Designing a minibinder against the copper chaperone PCu(A)C

A histidine with methionines gathered around it is the most distinctive residue of this site on the copper chaperone PCu(A)C. The surface consists of strands and their adjoining loops, and facing it is a three-helix minibinder of 71 residues.

Target sequence: MLRKIITGVALLCAASFAFAHGYQVGDLNIHHPWARATVAGAHNGGVFMTITSAKDDQLLKAETELADKVEFHEMKMVDGMMKMRPIASLPLAAESEVKLAPGGYHIMLFGLKRQLIEGEKFPMKLTFARGCVVNVEVKVENLTHGAASAPEHAAH

Starting binder sequence: GPSDYMTPEVMKEMEPRKAKFKAATSDEEKLAILAELRRMIREAKEAGDPDLVFQIVFWADIAVDAYDASQ

The predicted pose of the binder on its target:
């Protein structure tokens, strides 16, 4: 595994290696940025990934030119009902794994400017409180990627 | 905000189906729920409502495509 991080002070936060589906920048490790494909004409999308950080940090902002607005959301129980709630930033506790997944924390894209087509990729810029700015490629997966499966594909 | 793009009515409809699928102990139960979801998605597509398709898939979070591919 290539452990070398392109971490010049001037270039620290732009470094990425050709890891299969991963980015290692400073104290951060970002795995498998992906989105579900959309049907034509849909205005909303979802982006998911797994992030670890060696030190406490926060994901402050995610940006893409493909959407009018990008928000971080959490799933929260309110008065006995599960609700999707926007949050200003995503906390990254040191040495813990934070999963952005359809039933948990996630990134919402609102006002999509084009369809998300399975097999394509699009850039997204992630800004972290400790100062890193990471450009990732989000891979578009099938419409129900990561969802619970029928018996032939027994989910685990 | 995000609730303007993700109506509570669809969430209310999908949450019981998601819970039932997760709790199901038989293949027959799971397949019945999949058939219902497939019908709902087909009807939304036929009505020309792609944002409803997104919401159904998002809130149910069930792999209806995987079942169809096995047939």
């Amino acid at each position: 595994m290539l452990r070398k991080i392109i971490t010049g002070v001037a270039l620290l936060c732009a470094a990425s290696f050709a890891f299969a589906h991963g980015y290692q920048v400073g104290d951060l490790n970002i795995h498998h940025p992906w989105a579900r494909a959309t049907v034509a004409g849909a205005h909303n999308g979802g982006v998911f990934m797994t992030i670890t950080s060696a030190k406490d940090d926060q994901l402050l902002k995610a940006e893409t030119e493909l959407a009018d607005k990008v928000e971080f959301h959490e799933m929260k129980m309110v008065d006995g009902m599960m609700k999707m709630r926007p949050i200003a930033s995503l906390p990254l506790a040191a040495e813990s794994e934070v999963k952005l997944a359809p039933g948990g924390y996630h990134i919402m894209l609102f006002g999509l400017k084009r369809q998300l087509i399975e097999g394509e990729k699009f850039p997204m810029k992630l800004t972290f409180a400790r100062g890193c700015v990471v450009n990732v490629e989000v891979k578009v997966e099938n419409l129900t990627h990561g969802a619970a499966s029928a018996p032939e594909h027994a989910a685990h | 905000g995000p609730s303007d793009y993700m109506t509570p009515e669809v969430m209310k409809e999908m949450e019981p189906r998601k819970a039932k699928f997760k709790a199901a102990t038989s293949d027959e139960e799971k397949l019945a729920i999949l058939a219902e979801l497939r019908r709902m998605i087909r009807e939304a597509k036929e009505a020309g409502d792609p944002d409803l398709v997104f919401q159904i898939v998002f809130w149910a979070d069930i792999a209806v495509d995987a079942y169809d591919a096995s047939q």

Every structure and binding outcome here is a prediction, with no experimental measurement behind it.

At the start, the binder's third helix supplies most of the interface, helped by its N-terminal loop and scattered contacts from the other helices. Each mutant is made from the best design so far, called the template, and compared with it. Mutations are always in the binder.

1. With aspartate in place of Phe21 and phenylalanine in place of Asp27, the binder is predicted to engage the target less strongly than the template does. Phe21, in the first helix, rests against target Ala148 and Ser149, while Asp27, in the second, meets target Pro151. The mutant has no reliable pose. Replacing a packing ring with a charge may be costly, but the two mutations cannot be judged separately.

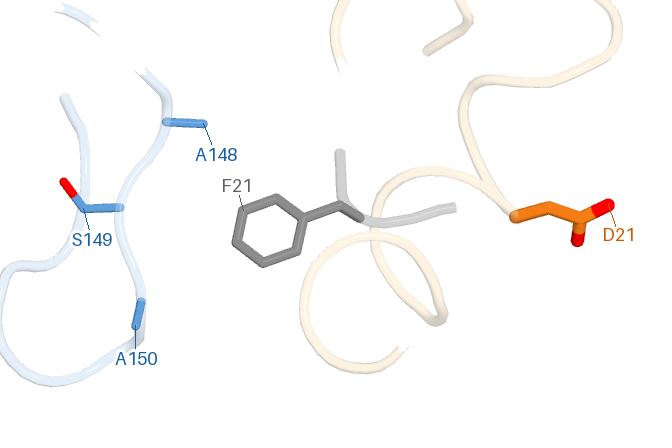
Aspartate in place of Phe21 is laid onto the template's pose near target Ala148, Ser149 and Ala150, with the old side chain gray, the new one orange and target residues blue. Throughout, dashed lines are the polar contacts of just the one model drawn; the description keeps to bonds found in a majority of the models.

2. Given leucine in place of Met11 and leucine in place of Phe21, the binder underperforms the template in the prediction. Met11, in the first helix, only grazes target Met82 and Lys83. Leucine keeps position 21 hydrophobic, yet the mutant cannot be placed with confidence. The ring's shape may matter, or the cost may lie at position 11.

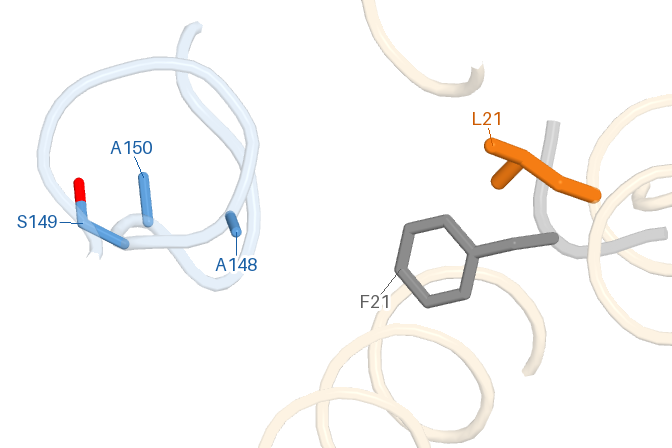
Leucine in place of Phe21 appears beside target Ala148, Ser149 and Ala150.

3. Putting phenylalanine in place of Lys18 and alanine in place of Lys20 should make binding much tighter. Neither first-helix lysine holds a lasting contact, nor does the new alanine, but Phe18 lies against target Met82. Aromatic rings pair well with methionine's polarizable sulfur, so this is a plausible contributor. The pose also shifts: binder Tyr5 gains target His73, Met84 and Met108, while binder Lys12 and Phe21 lose their contacts. Both mutations enter the template.

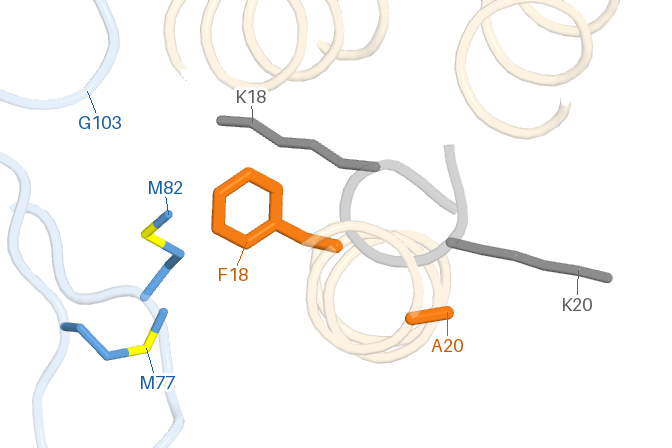
Phenylalanine in place of Lys18 and alanine in place of Lys20 are shown with target Met77, Met82 and Gly103.

4. Leucine in place of Met6, with glutamate in place of Asp51, greatly weakens predicted binding. Met6, in the N-terminal loop, leans on target Met84. Asp51, in the third helix, hydrogen-bonds to both the backbone and side chain of target His43. No dependable pose emerges. Glutamate keeps the charge, but its extra carbon may spoil that geometry, and the leucine may share the cost.

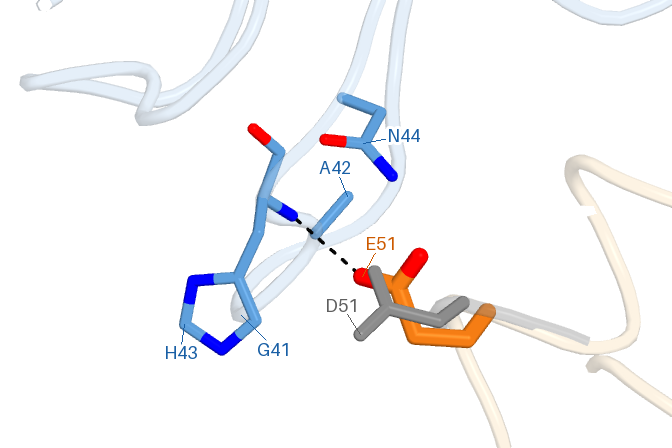
Glutamate in place of Asp51 is drawn with target Gly41 through Asn44.

5. The mutant with serine in place of Met11 and serine in place of Asp51 is expected to engage the target less strongly than the template. Ser51 loses the bonds to target His43, probably for lack of reach, and Ser11 gives up a glancing contact with target Met82. That methionine now meets binder Met6 instead of Phe18.

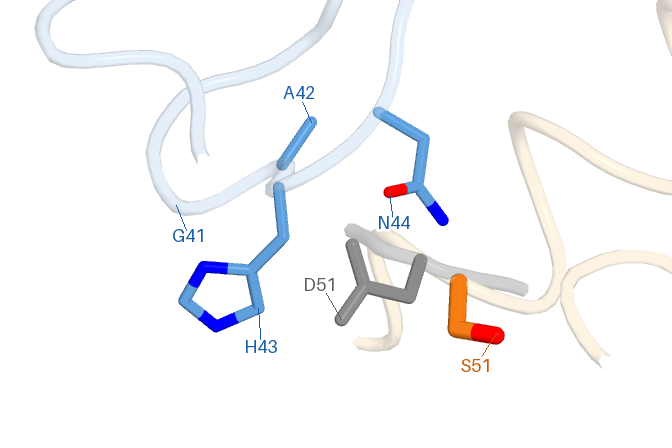
Serine in place of Asp51 is shown near target His43 and its neighbours.

6. With leucine in place of Glu15 and glutamine in place of Phe54, the modelled binder falls far short of the template. Glu15, in the first helix, touches target Met81, and Phe54, in the third, covers target Asn44, Gly45 and Met108. The mutant's placement is uncertain. A flat ring can settle closely over a glycine, and a flexible polar amide is probably a poor substitute, though Leu15 may also contribute.

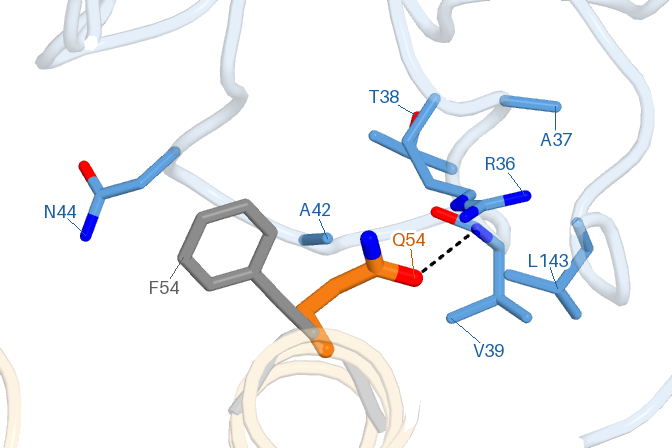
Glutamine in place of Phe54 appears among target residues including Arg36, Val39 and Asn44.

7. Introducing serine in place of Asp4 should make binding tighter. The aspartate, in the N-terminal loop, has no persistent partner, whereas serine just brushes target Phe110, and binder Met11 settles against target Met82. Removing a charge near a hydrophobic surface may help, but these small contact changes hardly explain the gain. Ser4 is carried forward.

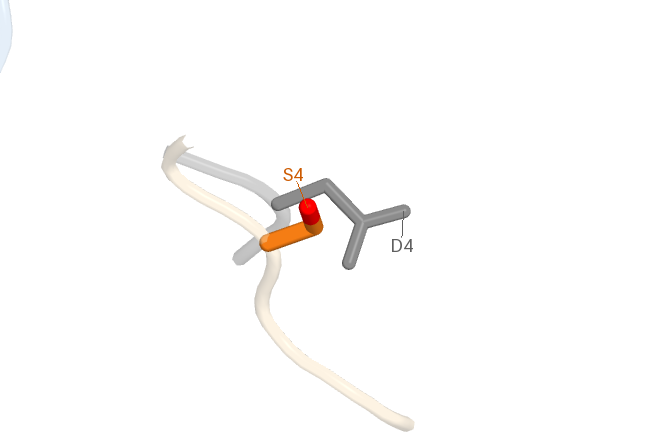
Serine in place of Asp4 is shown with no target residue near enough to draw.

8. Phenylalanine in place of Tyr5, with alanine in place of Glu15, sharply weakens computed binding. Tyr5 hydrogen-bonds to target His106 and nestles among target His73, Met84, Met108 and Phe110. Without the hydroxyl, the ring retains only the methionines. Ala15 loses glutamate's contact with target Met81 and its hydrogen bond to the backbone of target Met82. Either lost bond could matter.

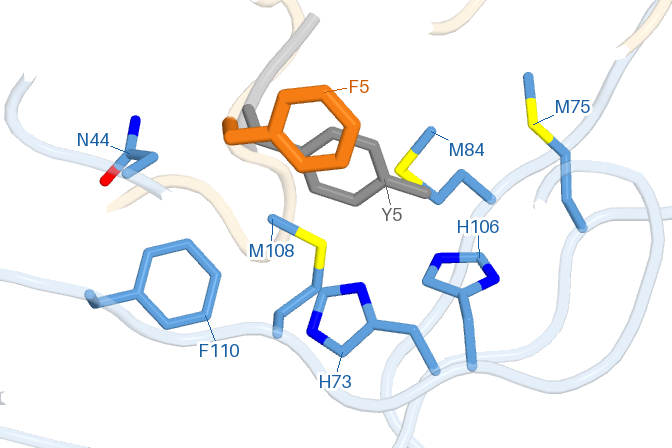
Phenylalanine in place of Tyr5 is drawn with target residues including His73, Met84, His106 and Met108.

9. With histidine in place of Phe54, the binder is predicted to engage the target far less strongly than the template. His54 leaves target Asn44, Gly45 and Met108 for target Thr38 and a hydrogen bond to the Val39 backbone. The pose shifts, and although binder Ser3 gains hydrogen bonds, binder Tyr5 loses its bond to target His106. This single mutation suggests that a smaller, polar ring cannot seat the helix as phenylalanine does.

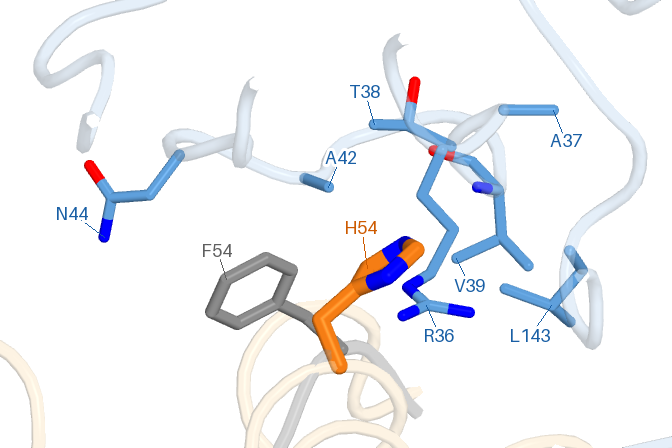
Histidine in place of Phe54 appears with target residues including Thr38, Val39 and Asn44.

10. Assessed with lysine in place of Arg38 and alanine in place of Phe58, the binder heavily underperforms the template in the prediction. Arg38, in the second helix, merely skims target Ala147, Ala150 and Glu152. Phe58, in the third, fits against target Met75, Pro102 and His106. No convincing pose remains, and the missing ring is the likelier cause, since a methyl group cannot fill its space.

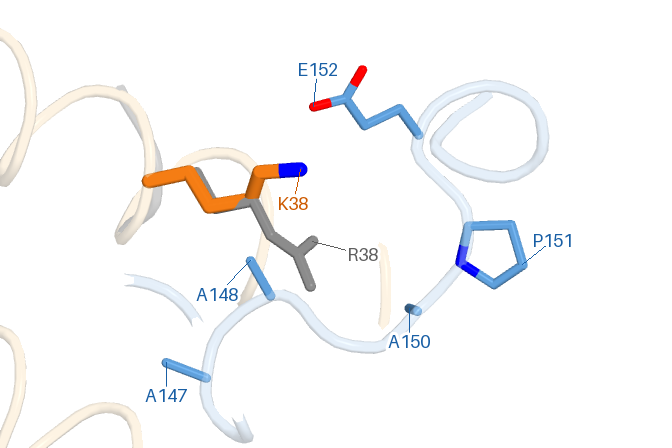
Lysine in place of Arg38 is shown with target residues including Ala147, Ala150 and Glu152.

11. Putting tyrosine in place of Phe54 and proline in place of Asp61 should make binding much weaker. Asp61 forms a salt bridge with target Arg36 and touches target Pro102. Proline removes the charge and tends to distort a helix, while tyrosine's hydroxyl may crowd the seat of residue 54. Without a trustworthy pose, both explanations stay open.

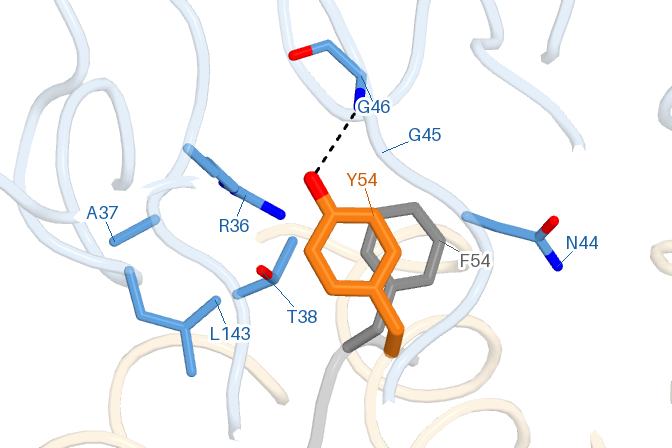
Tyrosine in place of Phe54 is drawn with target residues including Asn44, Gly45 and Gly46.

12. Glycine in place of Phe54, with leucine in place of Phe58, severely weakens predicted binding. The rings that meet target Met108 and His106, respectively, are both gone, and the binder finds no well-defined position. Lost packing is the likely reason, perhaps compounded by glycine loosening the helix.

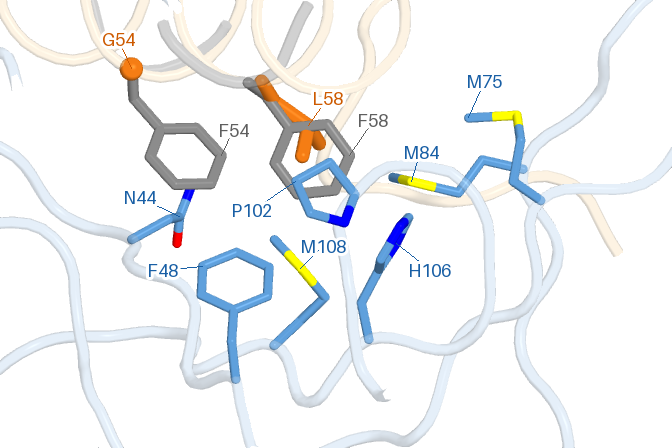
Leucine in place of Phe58 and glycine in place of Phe54 appear with target residues including Met75, His106 and Met108.

13. The mutant with threonine in place of Ser3 and tryptophan in place of Asp51 is expected to engage the target far less strongly than the template. Ser3, in the loop, has no stable contact here, which points suspicion at position 51. A bulky indole is unlikely to reproduce aspartate's bonds to target His43, though there is no reliable pose to confirm this.

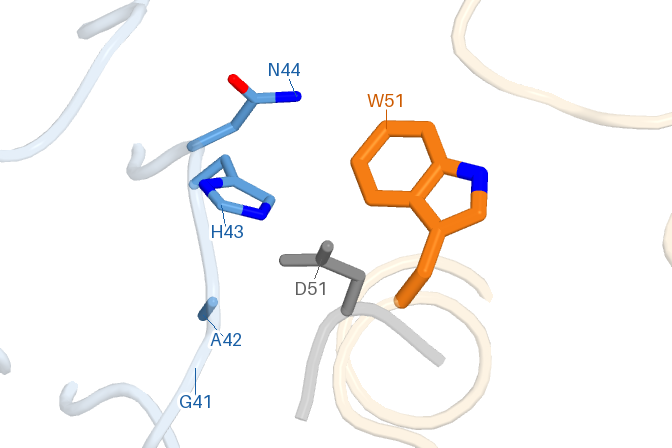
Tryptophan in place of Asp51 is shown beside target Gly41 through Asn44.

14. With leucine in place of Phe54 alone, the modelled binder performs far below the template. The packing against target Asn44, Gly45 and Met108 gives way to an uncertain pose. Hydrophobicity by itself seems insufficient: a branched side chain lacks the ring's broad, flat face.

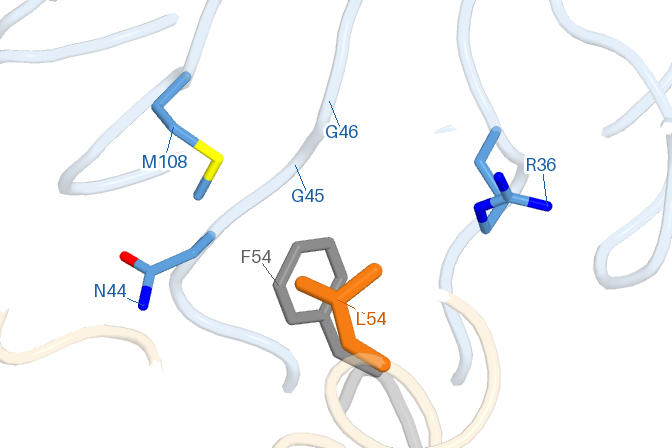
Leucine in place of Phe54 is drawn with target residues including Asn44, Gly45 and Met108.

15. Introducing asparagine in place of Glu15 and glutamate in place of Ala66 should make binding tighter. Asn15 keeps the contact with target Met81 and the hydrogen bond to the backbone of target Met82, and now also packs against Met82. Glu66, in the third helix, stays clear of the target, as alanine does. Binder Tyr5 gains packing with target His106, and binder Lys22 with target Met77, while binder Met11 and Leu31 lose contacts. A shorter, neutral amide may suit these methionines, but its effect is not isolated. Both mutations join the template.

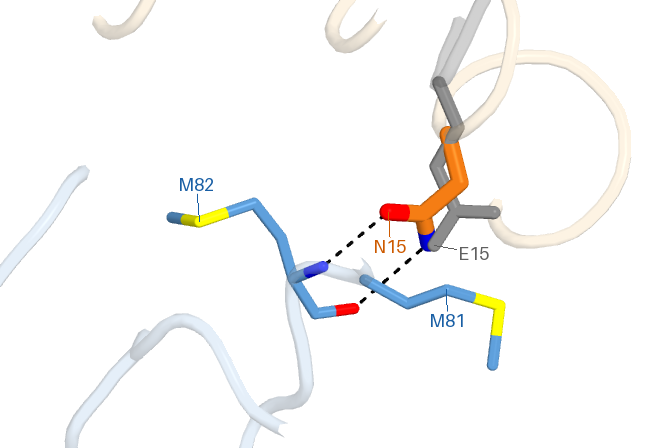
Asparagine in place of Glu15 appears beside target Met81 and Met82.

16. Tyrosine in place of Met11, with threonine in place of Asp51, greatly weakens computed binding. Where methionine makes only faint contacts, Tyr11 lies against target Lys83 and hydrogen-bonds to the backbone of target Met84. Thr51, however, scarcely reaches target His43, and binder Met6 loses target Met84. The new contacts apparently fail to repay these losses.

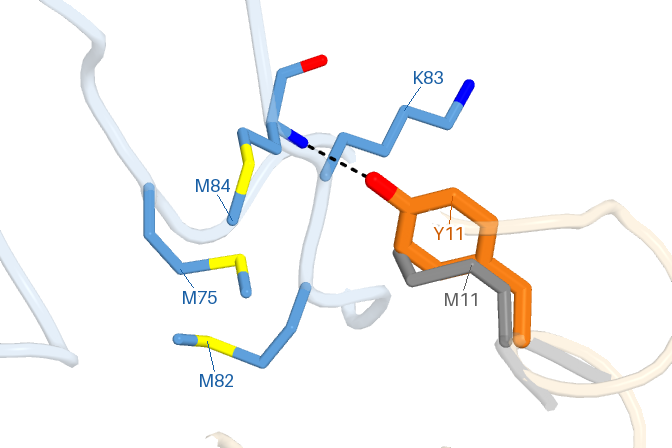
Tyrosine in place of Met11 is shown with target Met75, Met82, Lys83 and Met84.

17. With lysine in place of Phe58, the binder is predicted to engage the target much less strongly than the template. Lysine still meets target Met75 and His106, even hydrogen-bonding to the latter, but loses target Pro102. Meanwhile, binder Tyr5 loses its hold on target His106. The lysine may compete for that histidine while bringing a charge into a largely nonpolar patch.

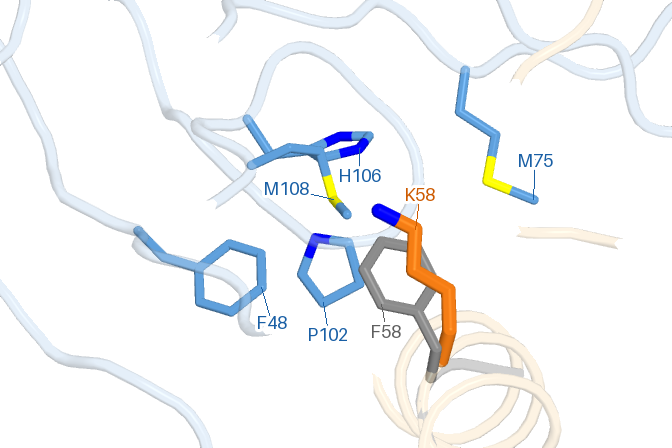
Lysine in place of Phe58 is drawn with target residues including Met75, Pro102 and His106.

18. Given leucine in place of Met6 and tryptophan in place of Val53, the binder falls far behind the template in the prediction. Leu6 keeps target Met84, and Trp53, in the third helix, adds target Thr38 to valine's contact with Val39. Yet packing is lost between binder Tyr5, Asn15 and Val57 and target His106, Met82 and Leu143, respectively. The larger ring may nudge the interface apart, although Leu6 cannot be excluded.

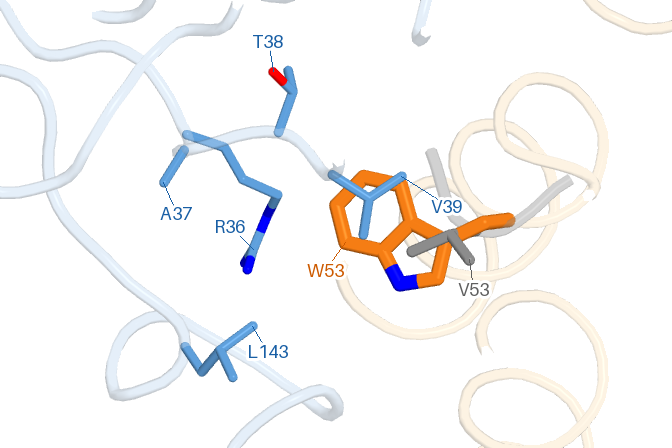
Tryptophan in place of Val53 appears with target residues including Thr38, Val39 and Leu143.

The best design overall is mutant 15, which is predicted to bind far better than the start and has a confidently modelled interface. It carries Ser4, Asn15, Phe18, Ala20 and Glu66.

Final binder sequence: GPSSYMTPEVMKEMNPRFAAFKAATSDEEKLAILAELRRMIREAKEAGDPDLVFQIVFWADIAVDEYDASQ

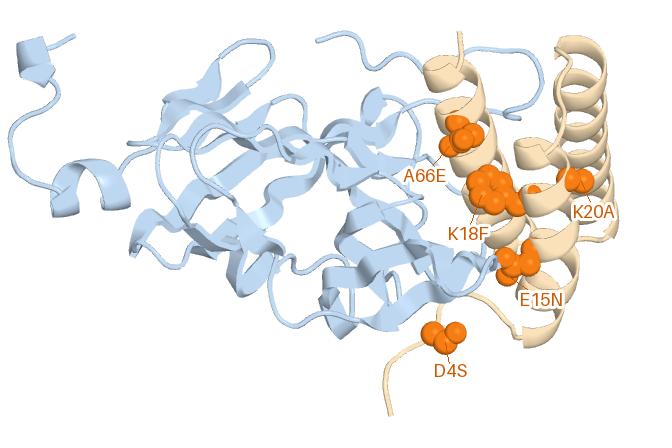
The final complex shows the target in pale blue and the binder in pale orange, with side chains that differ from the start as orange spheres.

The predictions favor a binder that lays aromatic rings across this methionine-rich surface. Binder Phe54 covers target Asn44, Gly45 and Met108, and binder Phe58 meets target Met75, Pro102 and His106. Single mutations support both. Paired mutations also point to binder Phe18, which in the final design lies against target Met77 and Met82, and to binder Tyr5, which combines packing with a hydrogen bond to target His106.

Around these rings, the predictions favor compact polar side chains: aspartate at 51 for target His43, asparagine at 15 for the backbone of target Met82, serine over aspartate at 4 and, less certainly, aspartate at 61 for target Arg36. They disfavor exchanging the central phenylalanines for smaller or more polar residues and, more tentatively, adding bulk at 51 or 53 or a proline in the third helix. Above all, they disfavor gaining a new contact at the expense of the established ones.